How does a small helical protein grip a surface where greasy side chains sit among arginines and exposed backbone? That is the problem posed by our target, a DUF1971 domain-containing protein from Acidimicrobiales. The site is built from strands and loops, and a partner that covers its nonpolar groups must also accommodate polar neighbors that would otherwise bond with water. All structures and binding effects here come from in silico modelling rather than measurement.

Here is the target: MDDGTRHGDLPDGLERARTTDEFTASTVPAGLLRTHRIATGVWGRLRVRAGRLRFVWEGDDAPPPVDLGPGDSLVVPPDRPHRVEPDTDVRFVIEFHRPPDPT

And here is our starting minibinder, 78 residues long: QSEEEKLLDELMDFIEFLYGDTPKVKKMKKAFKKNKKKFLKKVKKYKKKTGLSFSQVAQNLEMDLAIGETFDELMKEL

Computed backbone of the complex, before any changes:
Amino acid sequence: MDDGTRHGDLPDGLERARTTDEFTASTVPAGLLRTHRIATGVWGRLRVRAGRLRFVWEGDDAPPPVDLGPGDSLVVPPDRPHRVEPDTDVRFVIEFHRPPDPT
Amino acid sequence: QSEEEKLLDELMDFIEFLYGDTPKVKKMKKAFKKNKKKFLKKVKKYKKKTGLSFSQVAQNLEMDLAIGETFDELMKEL
């Protein structure tokens, strides 16, 4: 059972999910370090396994940055601009969540 | 199945995971199929230039797809 801080909640109904391989500071894709947003219809959950990572919301009236340590997670809604600032010892994953295919 | 073919299959699976079986997915799959040889040649050059494994290259391309990049944008990155 993860006992870290959970920032935000996923909406109900996101029954399809995939988790990335684990990233370190040296393997994190460069696009995550720049301002980006998750595509429409897809939700993310960033989970820190070890070390630390600063999550930076961007855009007008963005909330303050969030510092994440081991066991912490943060929900990223689609279309919300952001970037990450990993510390040198971080290990983290991203879960992608989406609704089931329409019938 | 070669590592290159596994990478392409993985990307097709991930596109369908992200967007479902939609016109967007059909269009993107058609672009990959039409440009398969050129795409895989660029992937091999990128892998050699960067020293990344095929698994790491696949993960980078999947992140680009998750942030909404098109086939053309992926080709420019490579």

Two binder helices form the starting interface. On helix 1, Phe14 and Phe17 lie against the target's strands, around Arg18 and Phe96. On helix 3, Gln59, Asn60, Met63, Ala66 and Ile67 mostly face the target's loops. We compare each variant with the baseline, the best design up to that point.

We begin on helix 3, with methionine 63 to phenylalanine. Predicted affinity decreases sharply. The methionine nestles among the target's Thr20, Phe23, Pro29 and Phe96, whereas the variant cannot be placed reliably on the target. A rigid ring may not fit where a flexible chain does.

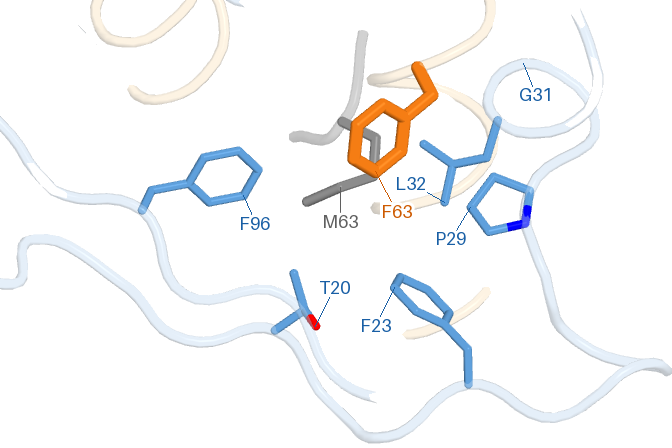
Methionine 63 to phenylalanine, with the old side chain in gray, the new one in orange, and target residues including Thr20, Phe23, Pro29 and Phe96 in blue. Only one of the repeated predictions is pictured each time, with dashes for its possible hydrogen bonds; the text goes by what most predictions agree on, which may be fewer bonds.

Now take tyrosine 19 to phenylalanine, asparagine 60 to glutamine and glutamate 62 to glutamine. This variant comes out ahead in the prediction. Position 19 still touches the target's Ala39, position 60 still touches its Pro29, and position 62 has no lasting contact either way. Elsewhere, binder Asp13 gains a salt bridge to target Arg18. Dropping a hydroxyl, lengthening an amide or removing a charge could each matter, and we cannot separate them. All three enter the baseline.

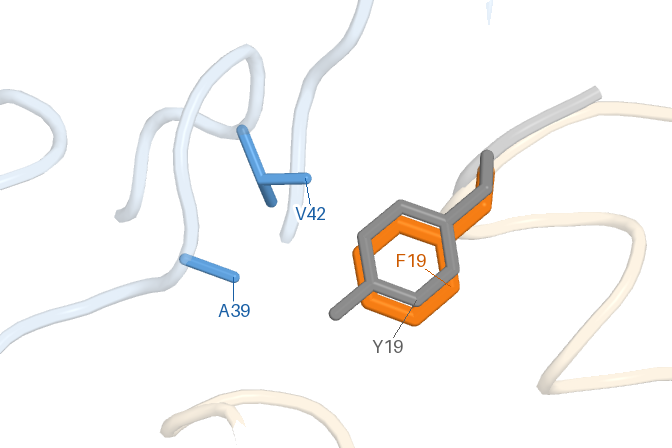
Tyrosine 19 to phenylalanine, beside target Ala39 and Val42.

The next variant combines aspartate 21 to histidine, glutamine 60 to glycine and methionine 63 to phenylalanine. It falls far behind in the prediction. Binder Asp21 only grazes the target, while Gln60 and Met63 both rest on target Pro29. No trustworthy complex emerges to show new contacts. Glycine may loosen the helix, but the phenylalanine is damaging even alone and could account for the result.

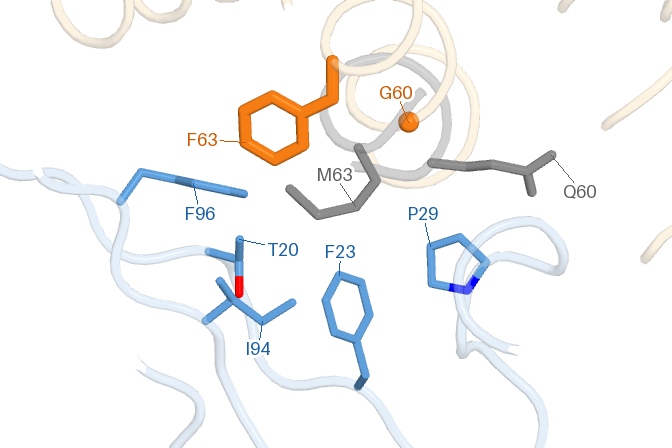
Methionine 63 to phenylalanine and glutamine 60 to glycine, overlaid on the baseline's pose near target Phe23, Pro29 and Phe96.

What about phenylalanine 14 to aspartate, glutamine 56 to arginine and methionine 63 to phenylalanine? Predicted affinity decreases steeply, and the binding arrangement is again uncertain. Binder Gln56 is peripheral, but Phe14 covers target Arg18 and Phe96, which a short, charged aspartate could hardly do. With phenylalanine also present at 63, neither of the other mutations can be judged separately.

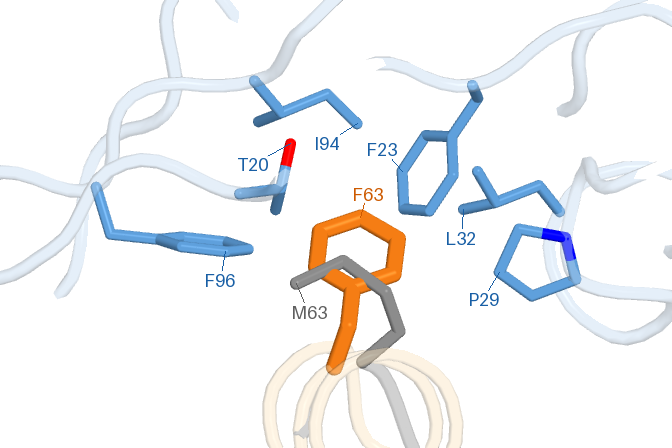
Methionine 63 to phenylalanine, among target Phe23, Pro29, Leu32, Ile94 and Phe96.

Consider glutamate 16 to methionine, glycine 20 to glutamate and serine 55 to tyrosine. The prediction puts this variant far behind. The original residues merely brush the target, around Arg98, Asp101 and Asp21, and the variant has no dependable placement, so contacts do not explain the loss. Perhaps the binder's loop needs glycine's flexibility.

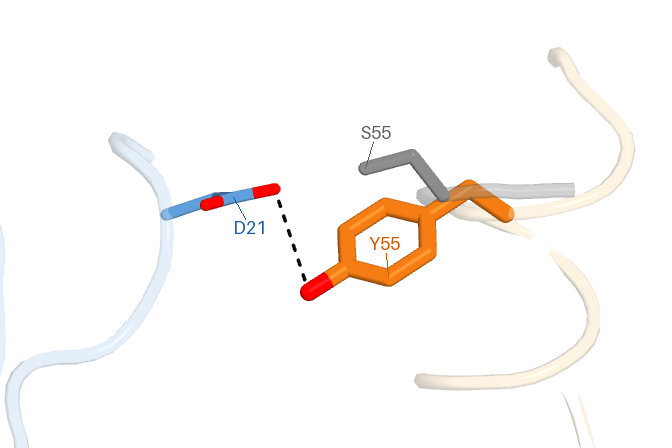
Serine 55 to tyrosine, near target Asp21.

On helix 1, we have phenylalanine 14 to valine. There is a large decrease in predicted affinity. Valine still touches target Arg18 but no longer reaches Phe96, and binder Asp13 loses its salt bridge. A new contact between binder Met63 and target Ile94 does not compensate. The ring's reach appears to matter here.

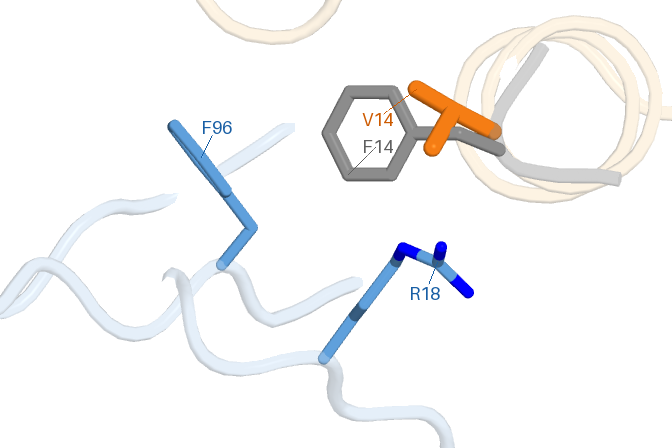
Phenylalanine 14 to valine, with target Arg18 and Phe96.

Next come lysine 47 to histidine and methionine 63 to threonine. Predicted affinity increases greatly. Position 47, on helix 2, has no stable contact before or after. Threonine 63 gives up the target's Thr20, Phe23 and Phe96, keeps Pro29 and picks up Leu32, while binder Gln59 stops packing against target Asp21. Touching more of the target is therefore not always better. A compact side chain may let helix 3 settle more comfortably, which would also fit the phenylalanine result, although threonine is not tested alone. Both mutations carry forward.

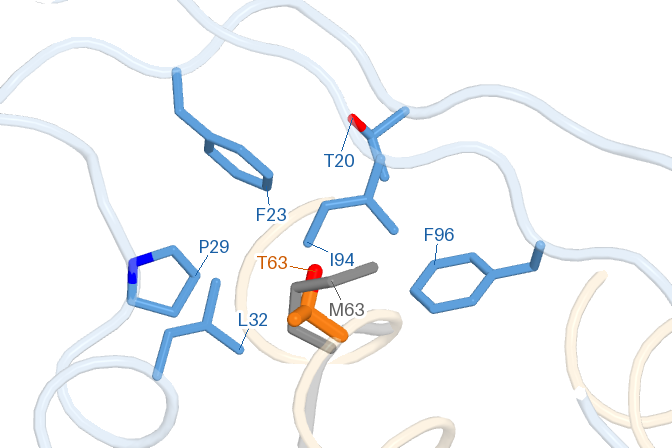
Methionine 63 to threonine, with target Thr20, Phe23, Pro29, Leu32 and Phe96.

Against that baseline, take aspartate 21 to glutamine and isoleucine 67 to phenylalanine. The pair comes out far behind in the prediction. Position 21 loses its faint contact with target Asp101. Isoleucine 67 lies against target Gly31 and His36, whereas phenylalanine reaches Leu32, His36, Arg37, Ile38, His82, Ile94 and Phe96. That looks attractive, but housing the ring may displace the helix, and the loop mutation may contribute too.

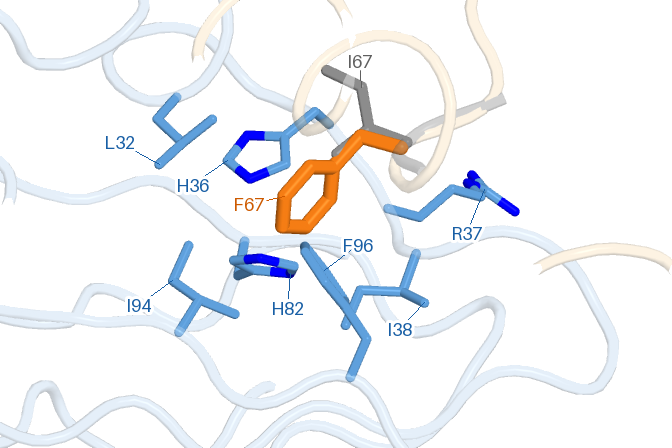
Isoleucine 67 to phenylalanine, among target residues including Leu32, His36, Ile38, His82 and Phe96.

Another variant pairs aspartate 13 to serine with glutamine 60 to phenylalanine. Predicted affinity decreases substantially. The salt bridge from position 13 to target Arg18 becomes a hydrogen bond, while the ring at 60 meets the same target Pro29 as the glutamine. Losing the charge pair is a plausible cost, as is adding bulk without finding a new partner.

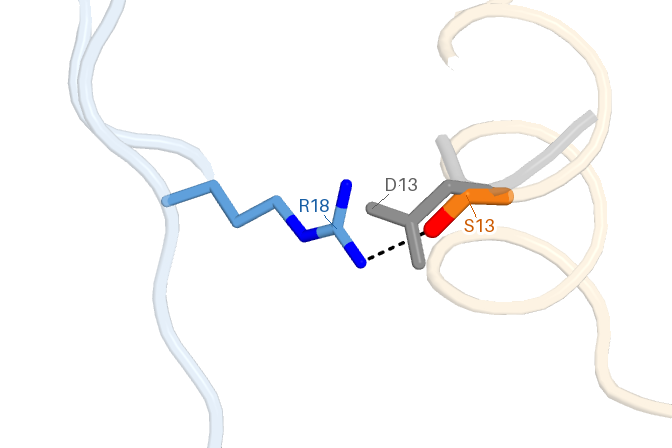
Aspartate 13 to serine, facing target Arg18.

Now phenylalanine 17 to threonine. This one comes out behind in the prediction. The ring spreads across target Arg16, Ala17, Arg18, Phe96 and Arg98. Threonine retains Ala17 and the backbone hydrogen bond to Arg98, and adds a hydrogen bond to Arg18. Nearby packing rearranges, with binder Leu18 taking over from Phe14 on target Phe96. The new polar bond apparently cannot repay the lost aromatic coverage.

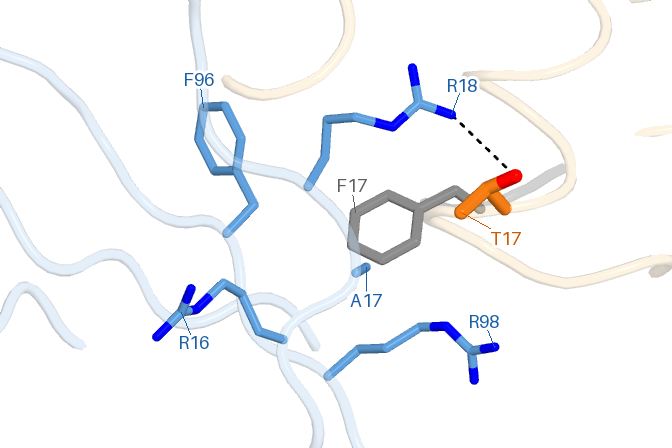
Phenylalanine 17 to threonine, against target Arg16, Ala17, Arg18, Phe96 and Arg98.

What happens with phenylalanine 17 to proline and alanine 66 to glutamate? Predicted affinity decreases by a wide margin. Proline, which tends to disrupt helices, scarcely reaches target Arg98. Glutamate 66 keeps alanine's backbone bond to target Ala39 and its contact with Phe96, and forms a salt bridge with Arg18. Binder Thr63 also engages that arginine, but Asp13 loses it, and Phe14 leaves both Arg18 and Phe96. Helix 3 seems to gain contacts at the expense of helix 1.

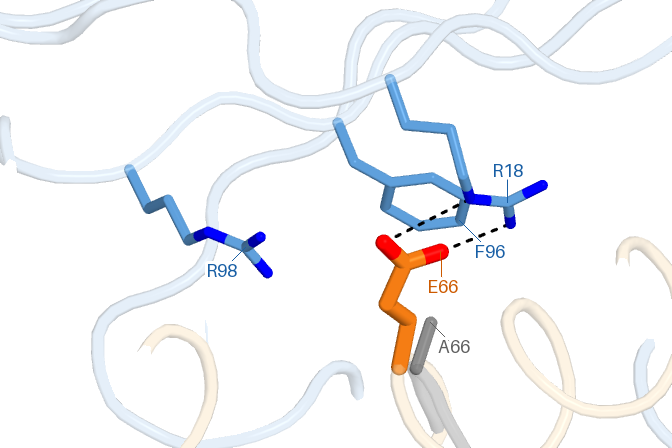
Alanine 66 to glutamate, with target Arg18, Phe96 and Arg98.

On helix 3, we turn to aspartate 64 to tyrosine. Predicted affinity increases. Aspartate only skims target Pro29, but tyrosine lies against Pro29 and Gly31 and hydrogen bonds to the backbone of Ala30 and Gly31. A ring tipped with a hydroxyl seems well suited to a loop of small residues with accessible backbone. Binder Leu52 and Gln60 also engage target Thr27, and binder Ile67 trades Gly31 for Leu32. The tyrosine joins the baseline.

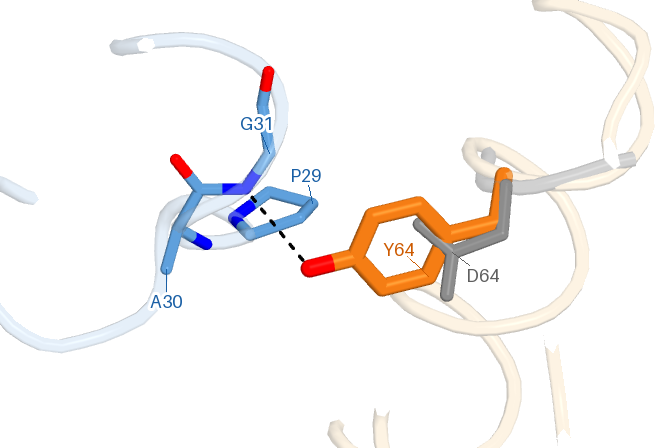
Aspartate 64 to tyrosine, beside target Pro29, Ala30 and Gly31.

Then we have serine 2 to threonine. Predicted affinity is essentially unchanged. Neither residue holds a contact with the target from this spot near the binder's amino terminus, and the baseline keeps serine.

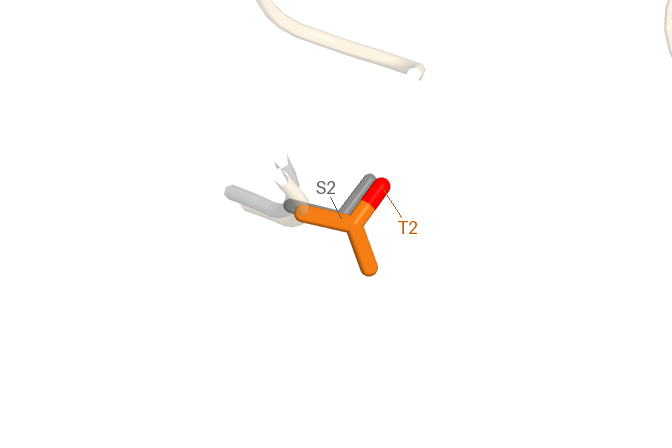
Serine 2 to threonine, with no target residue close enough to draw.

Consider glutamine 59 to arginine. The variant comes out behind in the prediction. Glutamine rests on target Thr20 and Phe23 and hydrogen bonds to the backbone of Asp21. Arginine keeps Phe23 and forms a salt bridge with that aspartate, but gives up Thr20 and the backbone bond. The charge pair is evidently no guarantee, and the shorter amide may simply fit this loop better.

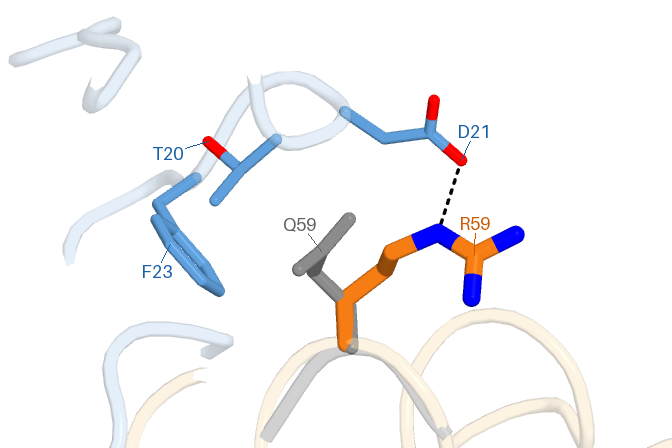
Glutamine 59 to arginine, with target Thr20, Asp21 and Phe23.

One helical turn away is glutamine 56 to asparagine. It comes out about level in the prediction. A glancing touch on target Thr27 becomes a packing contact, with no evident benefit, so glutamine stays.

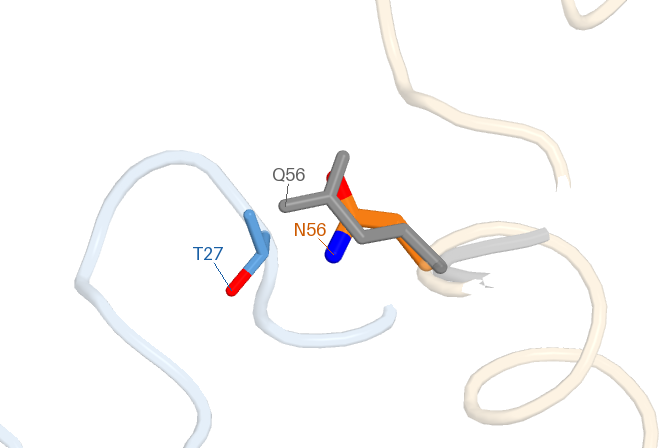
Glutamine 56 to asparagine, next to target Thr27.

On helix 2, take proline 23 to lysine. Predicted affinity hardly moves. Neither side chain makes a persistent contact with the target, and the baseline retains proline.

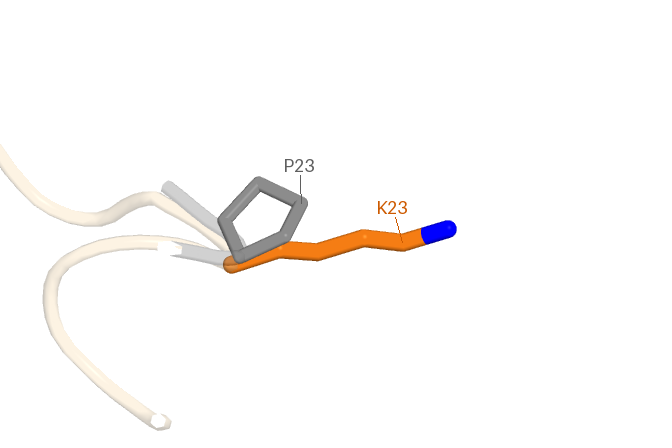
Proline 23 to lysine, with no target residue near enough to show.

The best design overall is thus the one that introduces Tyr64, and it also carries Phe19, His47, Gln60, Gln62 and Thr63. It comes out far ahead of the start in the prediction, with a confidently modelled interface.

Its sequence is: QSEEEKLLDELMDFIEFLFGDTPKVKKMKKAFKKNKKKFLKKVKKYHKKTGLSFSQVAQQLQTYLAIGETFDELMKEL

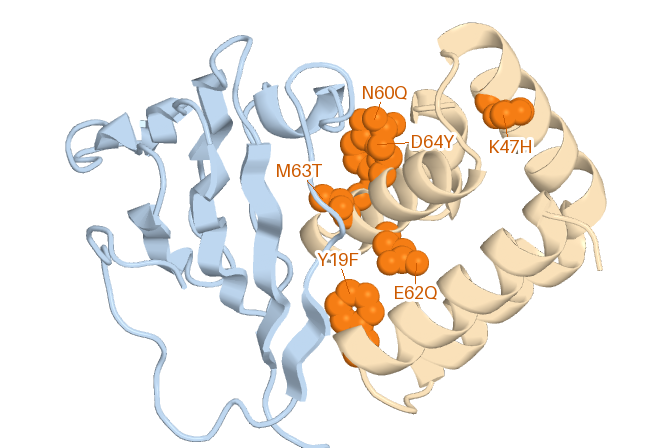
The final complex, with the target in pale blue, the binder in pale orange, and side chains that differ from the start as orange spheres.

So what does this target want? On helix 1, the predictions favor aromatic rings at binder positions 14 and 17, covering target Arg18 and Phe96, and probably an acidic residue at 13 to pair with that arginine. On helix 3, they favor side chains that both pack against the target's loop and hydrogen bond to its backbone: glutamine at 59, tyrosine at 64 and, less certainly, glutamine at 60. The favored design keeps threonine at 63, alanine at 66 with its backbone bond to target Ala39, and isoleucine at 67.

The predictions argue against shrinking the rings at 14 and 17, against arginine at 59, and against phenylalanine at 63 and possibly at 60 and 67. They favor broad aromatic cover over the strands, compact side chains where helix 3 sits closest, and polar groups that meet the loop's backbone.